# Edits to a minibinder against a bacterial lysozyme

An arginine on one helix of the target, a bacterial lysozyme, was the most distinctive residue of this site. It offered the 79-residue minibinder a positively charged tip to pair with, a long stem to lean against and a backbone open to hydrogen bonding. None of these binders was made or assayed, and all structures and binding effects are predictions.

Target sequence: MNLDLLKKELVRDEDERLKPYRCTAGKLTIGVGRNLDDVGLSVDESAYLLGNDIARVMAELDKALPWWRGLSEVRQRALANMAFNLGVPRLKGFARMLAALQAGQWDEAATQALASKWAVQVGDRAKRIATMIKEG

Starting binder sequence: MSARERREAREALARALARGLRRQARRVRLTRVERPFIQLFLATPPGEIDDDFVEQGVEVLAELAEANRQGRPGGAHAR

This is the structural model for those sequences.
């Protein structure tokens, strides 16, 4: 069977929709006819999306906070975790934390991370991240 | 007050804070934490400055004003 032709025919007939939509049967669908309600994602597909999402977050951090690559590997992971959860626009609202990070004031940065509404909302996640920032 | 009106008010406050931070930064020497904070605030478009960032801007502006009153040297006023 010619898979390249089948792919082109399916994209033509199913369309490619990069945002969720409901098909005629009412199922949540995305991509080229992927039924999320009944099929969902495989483990491999989930890992692929995660890799892409991390790369996008890192590119956004490079643009918004160009100094972030100078942090320790542990502190980079802490910041990327926050950015992944919050989005970079909301992360920029942690301005005292970010200023302390840029200045190497690790204790102050951890304190500011914990003093946020986000820290209350995510609980133990914020504590783990604050420990990474402090001890990195 | 509508969501649009709240957003416009926050943007106006962010612009006023940016002006105040610039004025105070000329009058006192910035600490290692104050300098990157002010740089980030001034580099961020006002429409992207959320309520938490605005609140932090108010606090930093007040701290700079206090530092000026207490006579912390500034680069611009030192000769």
């Amino acid at each position: 069977m010619n898979l390249d032709l089948l792919k082109k025919e399916l994209v033509r007939d199913e369309d490619e929709r990069l945002k969720p939509y409901r098909c005629t049967a009412g199922k949540l669908t995305i991509g080229v006819g992927r039924n999320l309600d009944d099929v969902g994602l495989s483990v491999d597909e989930s890992a692929y999306l995660l890799g892409n999402d991390i790369a996008r977050v890192m590119a956004e951090l490079d643009k918004a906070l160009p100094w972030w690559r100078g942090l320790s590997e542990v502190r980079q992971r802490a910041l990327a975790n926050m950015a992944f959860n919050l989005g970079v626009p909301r992360l920029k609202g942690f301005a005292r934390m970010l200023a302390a990070l840029q200045a190497g004031q690790w204790d102050e940065a951890a304190t500011q991370a914990l003093a946020s509404k986000w820290a209350v909302q995510v609980g133990d996640r914020a504590k783990r991240i604050a420990t990474m920032i402090k001890e990195g | 007050m509508s969501a649009r009106e709240r957003r416009e008010a926050r943007e106006a406050l962010a612009r006023a804070l940016a002006r105040g931070l610039r004025r105070q930064a000329r009058r006192v020497r910035l600490t290692r934490v104050e300098r990157p904070f002010i740089q980030l605030f001034l580099a961020t478009p006002p429409g992207e400055i959320d309520d938490d960032f605005v609140e932090q801007g108010v606090e930093v502006l007040a701290e700079l004003a206090e530092a000026n009153r207490q006579g912390r040297p500034g680069g611009a006023h030192a000769r």

In the starting model that arginine, target R96, formed salt bridges with E59 and E63 on binder helix 3. On the same helix, Q56 hydrogen-bonded to the backbone of target G93, A95 and R96, while F53 lay over target K92, G93 and A95. Binder helix 2 set V33, P36, F37 and L40 against an alanine-rich stretch of the target between A95 and Q105. From the loop between these helices, binder T44 and E48 reached target K92.

Each design carried one edit and was compared with the template, meaning the best design up to that point.

## The loop and helices facing target G93 and A95

Design 1 carried D50H, which was predicted to weaken binding. In the template, loop residue D50 had grazed target R90 and G93, but with histidine the binder could not be placed reliably. Removing a negative charge near R90 may have contributed, and the edit was dropped.

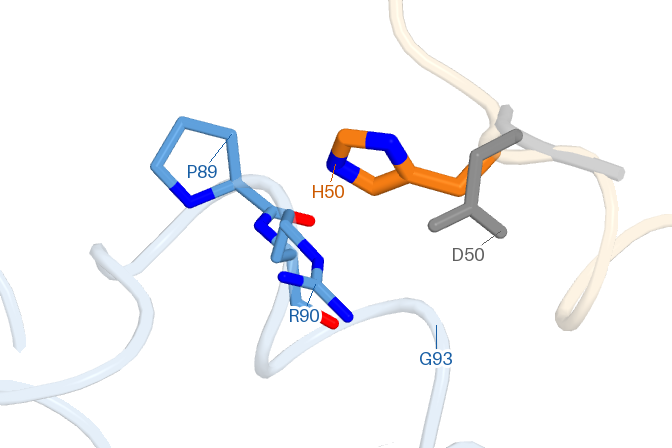
D50H laid onto the template's pose near target P89, R90 and G93, with the old side chain in gray, the new one in orange and target residues in blue. In every panel, a dashed line is a polar contact in that particular model; the description keeps to bonds found in a majority of the models.

With L40Y, design 2 underperformed the template in silico. L40, on binder helix 2, had rested against target A95 and L98, and the variant gave no dependable model of the complex. Tyrosine is longer, more rigid and tipped with a hydroxyl, so it probably suited this small nonpolar patch less well. Leucine stayed.

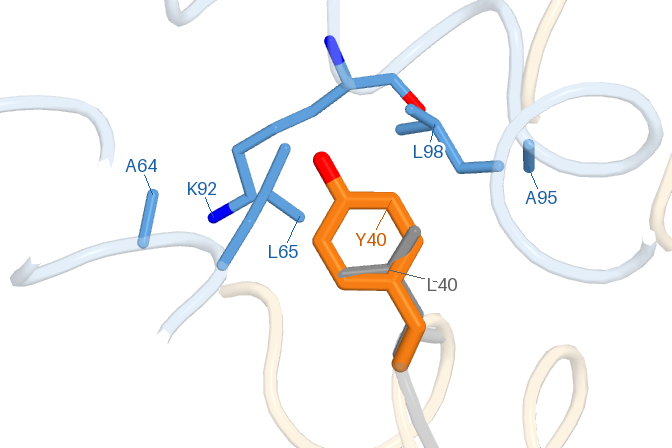
L40Y superimposed on the template's pose, with target A64, L65, K92, A95 and L98.

Design 3 introduced D52Q on helix 3, and the predicted effect was positive. The aspartate had only brushed target G93 and K117. Glutamine lay against target G93 and F94 and hydrogen-bonded to the G93 backbone, while binder Q56 lost its own bond to that residue. Glycine leaves the main chain exposed, and a longer, neutral side chain that can donate a hydrogen bond plausibly made better use of it. This design became the template.

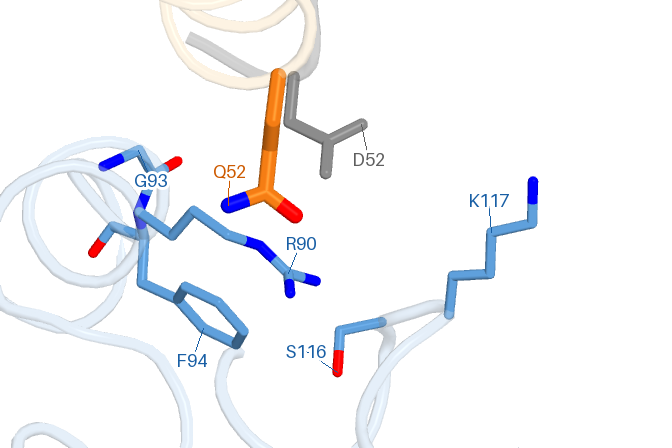
D52Q among target R90, G93, F94, S116 and K117.

F53Y, in design 4, was expected to reduce affinity sharply. The phenylalanine on helix 3 had covered target K92, G93 and A95, and the variant's position on the target was uncertain. Since the edit added only a hydroxyl, the ring's tip probably had little room or no partner for a polar group. F53 was retained.

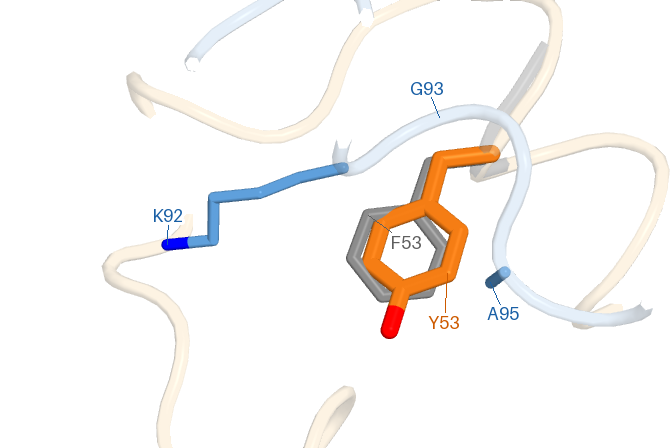
F53Y laid onto the template's pose beside target K92, G93 and A95.

Design 5 made the edit Q52K and was expected to be a much weaker binder. Glutamine had supplied a backbone hydrogen bond to target G93 and contact with G93 and F94, whereas lysine yielded no trustworthy arrangement. A positive charge may have been unwelcome near target R90. The neutral amide, which had fared better than either charged residue, remained.

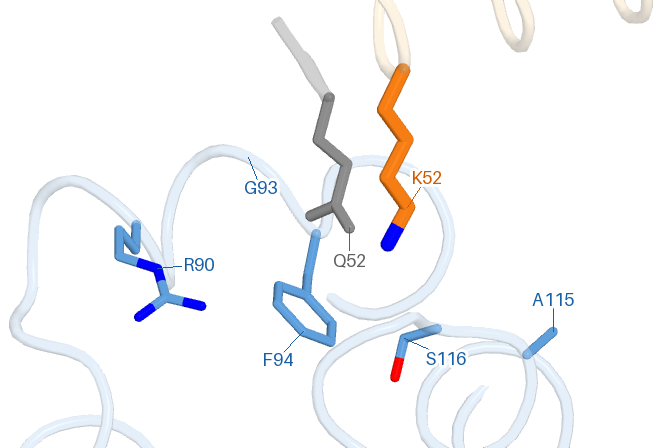
Q52K with target R90, G93, F94, A115 and S116.

## Helix 2 along target A99 to A103

In design 6, P36I was predicted to strengthen binding greatly. Proline had touched target A99 and Q102, and isoleucine kept both contacts while extending to A103. Elsewhere, binder V60 came against target R96, and binder R32 exchanged a hydrogen bond to the target A103 backbone for close contact with that residue.

A branched nonpolar side chain is well suited to covering alanines. Replacing proline also restores a backbone NH, which may have steadied helix 2, although this edit could not separate the two effects. The template now carried D52Q and P36I.

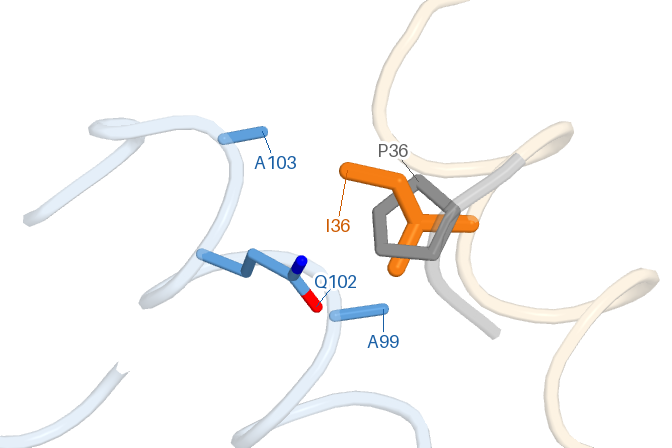
P36I next to target A99, Q102 and A103.

## The connecting loop and the tail

Design 7, G47E, left predicted binding about the same. Neither glycine nor glutamate made lasting contact with the target from this loop position, so the added charge apparently found no partner. The edit was not kept.

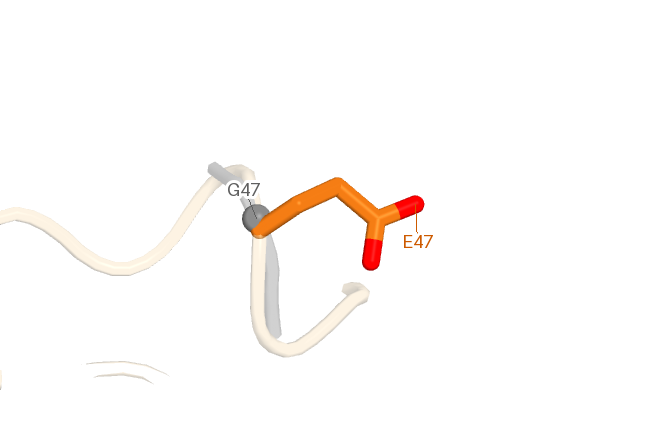
G47E, with no target residue close enough to draw.

For D50E in design 8, the predicted effect was strongly negative. Binder D50 had sat at the fringe of target P89, R90 and G93, and the glutamate variant had no well-defined placement. Because glutamate preserved the charge, charge alone could not account for the preference. Taken with D50H, the result suggested that aspartate's short reach or its influence on loop shape mattered, and D50 stayed.

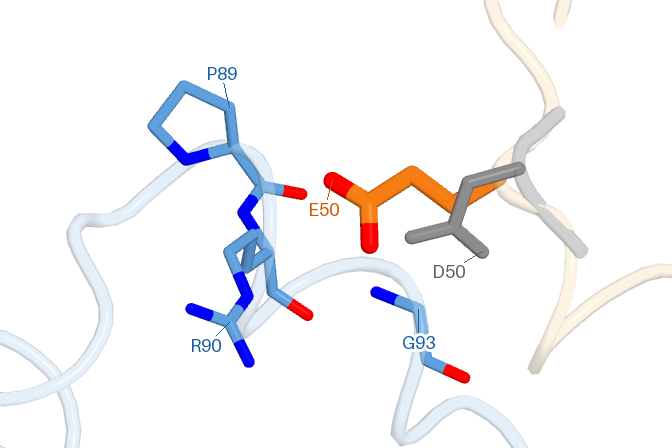
D50E superimposed on the template's pose near target P89, R90 and G93.

Design 9 placed A78M in the binder's C-terminal tail and performed much like the template in silico. Neither residue engaged the target steadily, which presumably left the larger nonpolar side chain nothing to cover. Alanine was kept.

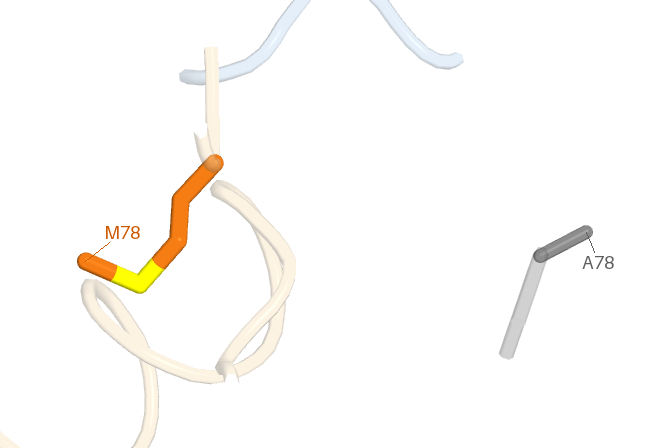
A78M with the template laid onto the new pose and no target residue near enough to show.

## Helix 3 opposite target R96, and the C-terminus

E63H, the edit in design 10, was predicted to weaken binding severely. Binder E63 had formed a salt bridge with target R96, and with histidine the complex could not be modelled with confidence. Histidine is mostly uncharged at neutral pH and was probably a poor substitute for the carboxylate. The template was unchanged.

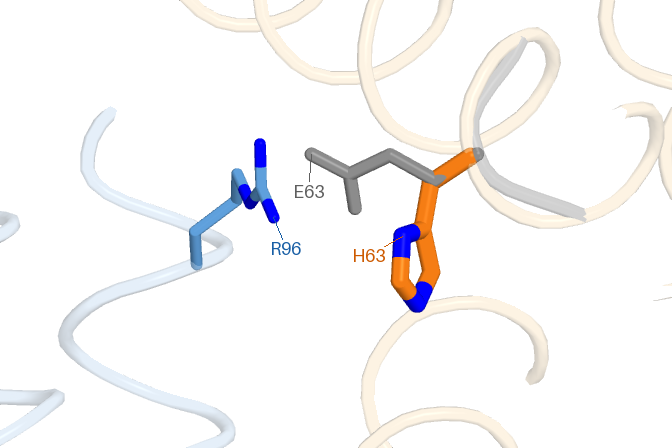
E63H laid onto the template's pose beside target R96.

Design 11 carried E63Y and underperformed by a wide margin in silico. In place of the salt bridge to target R96, tyrosine met target V120 and Q121. The binder shifted, and its L40 lost contact with target A95. The new aromatic contacts evidently did not compensate, and both edits at this position pointed to a need for the charge pair. E63 remained.

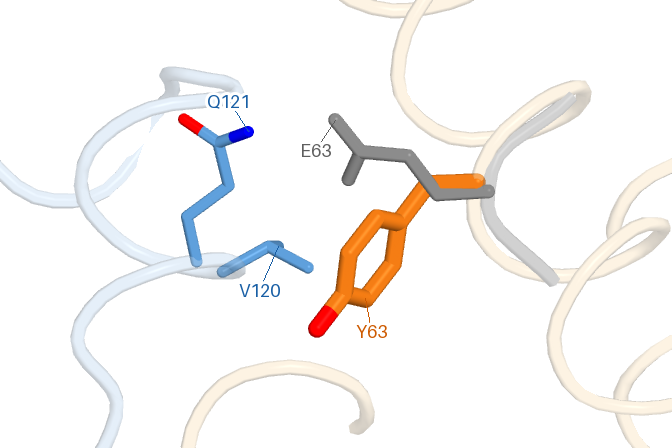
E63Y with target V120 and Q121, the template laid onto the new pose.

R79K in design 12 had no appreciable predicted effect. It exchanged one positive residue for another at the binder's last position, where neither had a persistent target contact. It was not carried forward.

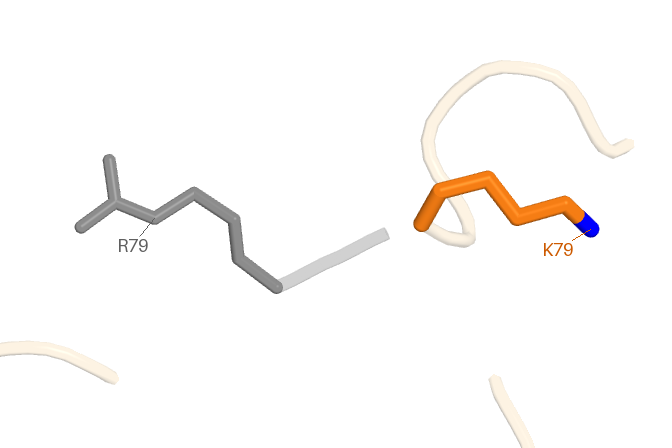
R79K with the template laid onto the new pose and no target residue within drawing range.

## The ends of helix 2

Design 13, with R32L, was expected to be a far weaker binder. Leucine lay against target A103 as arginine had, and binder Q56 even gained contact with target F94. The contacts therefore did not explain the loss. Arginine's charge or its tolerance of solvent may have mattered here, and it was retained.

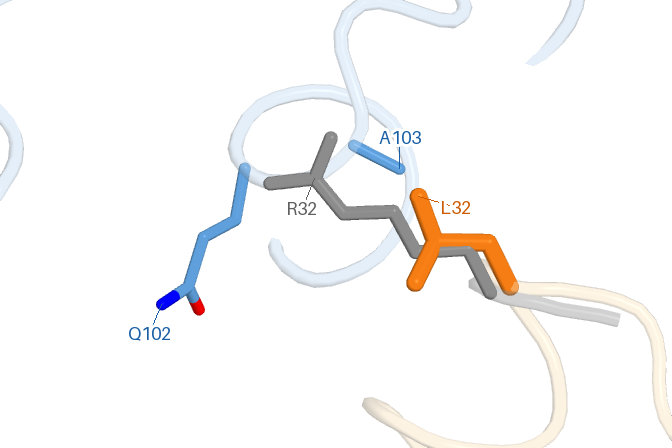
R32L beside target Q102 and A103.

At the other end of helix 2, A43S in design 14 was expected to leave affinity essentially unchanged. Both small side chains lacked steady contact with the target, so the new hydroxyl seemed to add nothing. The template kept alanine.

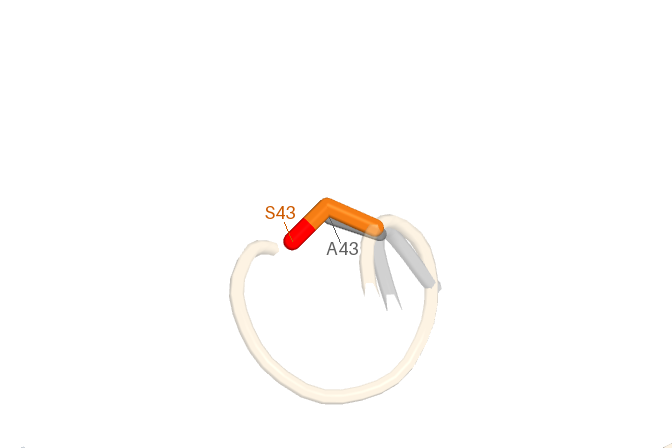
A43S, with no target residue near enough to appear.

## Helix 3 beside target R96, and the tail

Design 15 shortened an acidic side chain with E59D, which was expected to reduce affinity. Binder E59 had made a salt bridge with target R96, but aspartate only just reached that arginine. With one methylene fewer, the same charge was probably held too far away to pair well. Glutamate stayed.

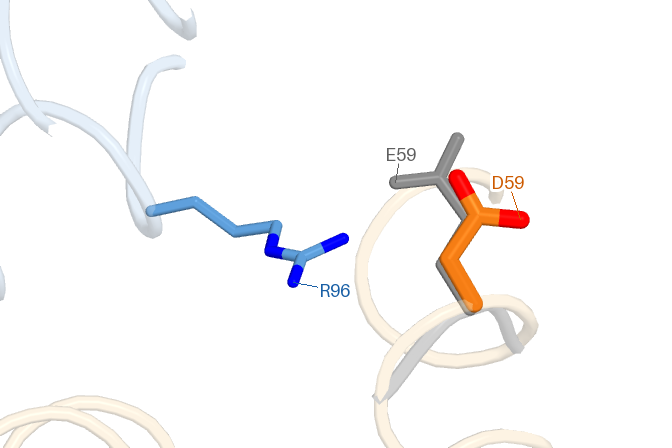
E59D and target R96.

With A78R, design 16 was roughly level with the template in silico. Like alanine and methionine before it, arginine formed no stable target contact, suggesting that this tail position was indifferent to side-chain type. The edit was set aside.

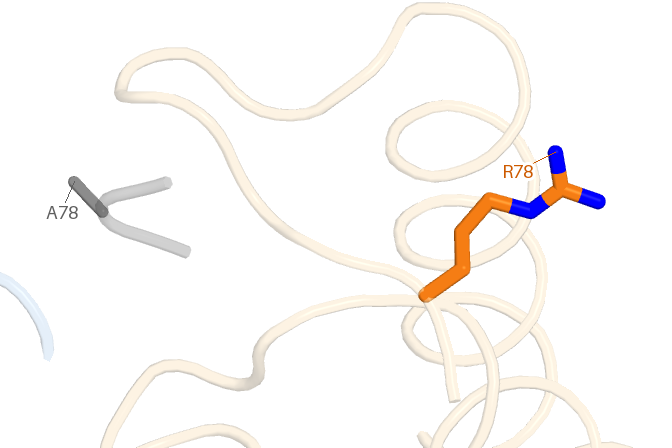
A78R with the template laid onto the new pose and no target residue close enough to draw.

## The interface rim and helix 1

Design 17 introduced R32W on helix 2, and the predicted effect was large and negative. Binder R32 had leaned on target A103, while the tryptophan variant could not be positioned with any certainty. Both an aliphatic and an aromatic replacement had now fared much worse, which suggested a preference for a flexible, charged side chain. R32 was kept.

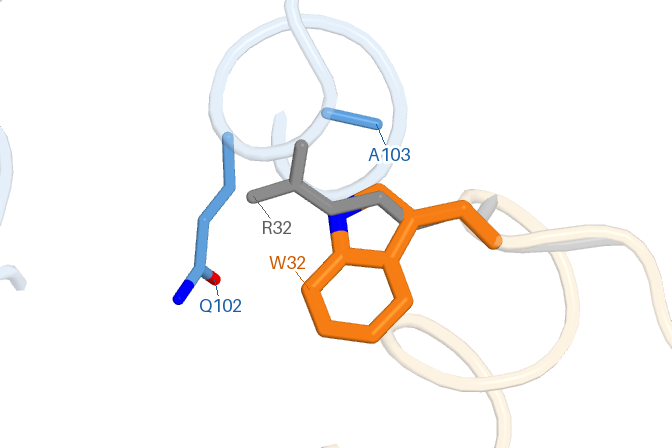
R32W laid onto the template's pose near target Q102 and A103.

In design 18, the loop edit I49K was expected to enhance affinity. Neither isoleucine nor lysine held a steady contact with the target. However, the salt bridge between binder E48 and target K92, present at the start but absent from the template, returned, and binder Q52 lost its hydrogen bond to the target G93 backbone. The benefit was probably indirect, perhaps because a polar residue let the loop settle with E48 better placed. This design became the template.

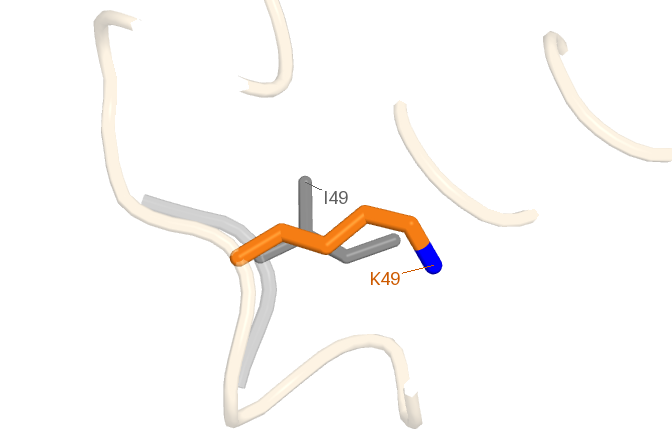
I49K, with no target residue within drawing range.

Design 19 put A9R on helix 1 and was predicted to bind about as well as the template. The position had no sustained target contact before or after the edit, consistent with helices 2 and 3 forming the binding face. It was not adopted.

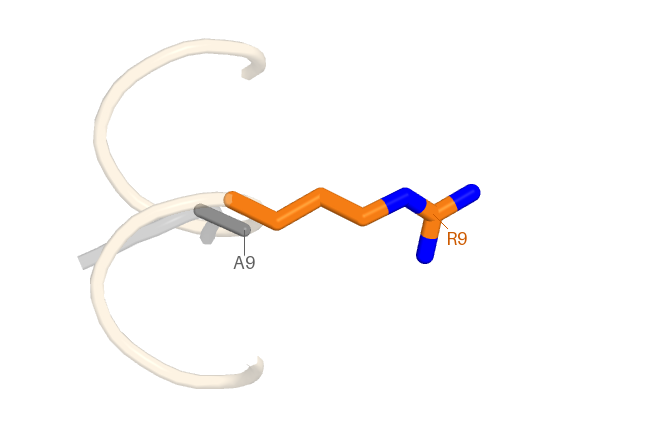
A9R, with no target residue close enough to show.

## The whole interface

The best design overall was design 18, which combined P36I, I49K and D52Q. It was expected to be a much stronger binder than the starting design, and its interface was modelled with confidence.

Final binder sequence: MSARERREAREALARALARGLRRQARRVRLTRVERIFIQLFLATPPGEKDDQFVEQGVEVLAELAEANRQGRPGGAHAR

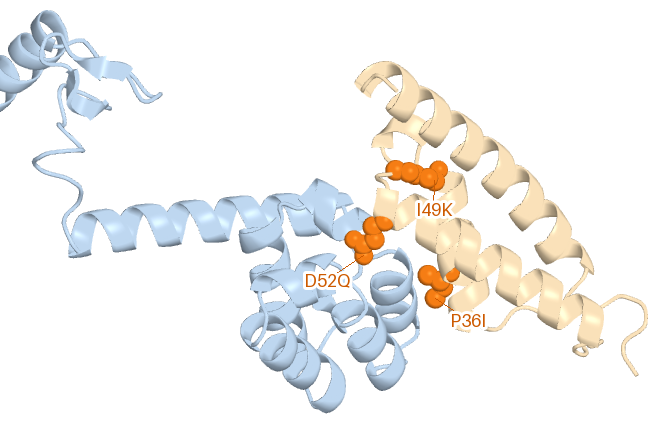
The whole final complex, with the target in pale blue, the binder in pale orange and the side chains changed by P36I, I49K and D52Q as orange spheres.

## What the target wants from a binder

The predictions favored acidic side chains of suitable length opposite the target's basic residues. Binder glutamates E59 and E63 paired with target R96, supported by nonpolar contacts from F37 and V60 and by hydrogen bonds from Q56 to the target backbone at A95 and R96. In the binder's loop, E48 paired with target K92, and the shorter D50 paired with target R90 in the final model.

Over the target's alanines and glycine, the models preferred closely fitting, uncharged side chains: isoleucine at binder position 36, leucine at 40, glutamine at 52 and phenylalanine at 53, with V33 extending the patch. They also favored arginine at 32 and lysine at 49, for reasons the direct contacts left unclear. Binder V33, F37, E48, Q56 and V60 were never edited, so their roles rested on modelled contacts alone.

The predictions argued against removing the charge at binder position 63, shortening E59, replacing D50 with histidine or glutamate, and placing tyrosine at 40 or 53, lysine at 52 or a hydrophobic residue at 32. The edits at positions 9, 43, 47, 78 and 79 made little predicted difference.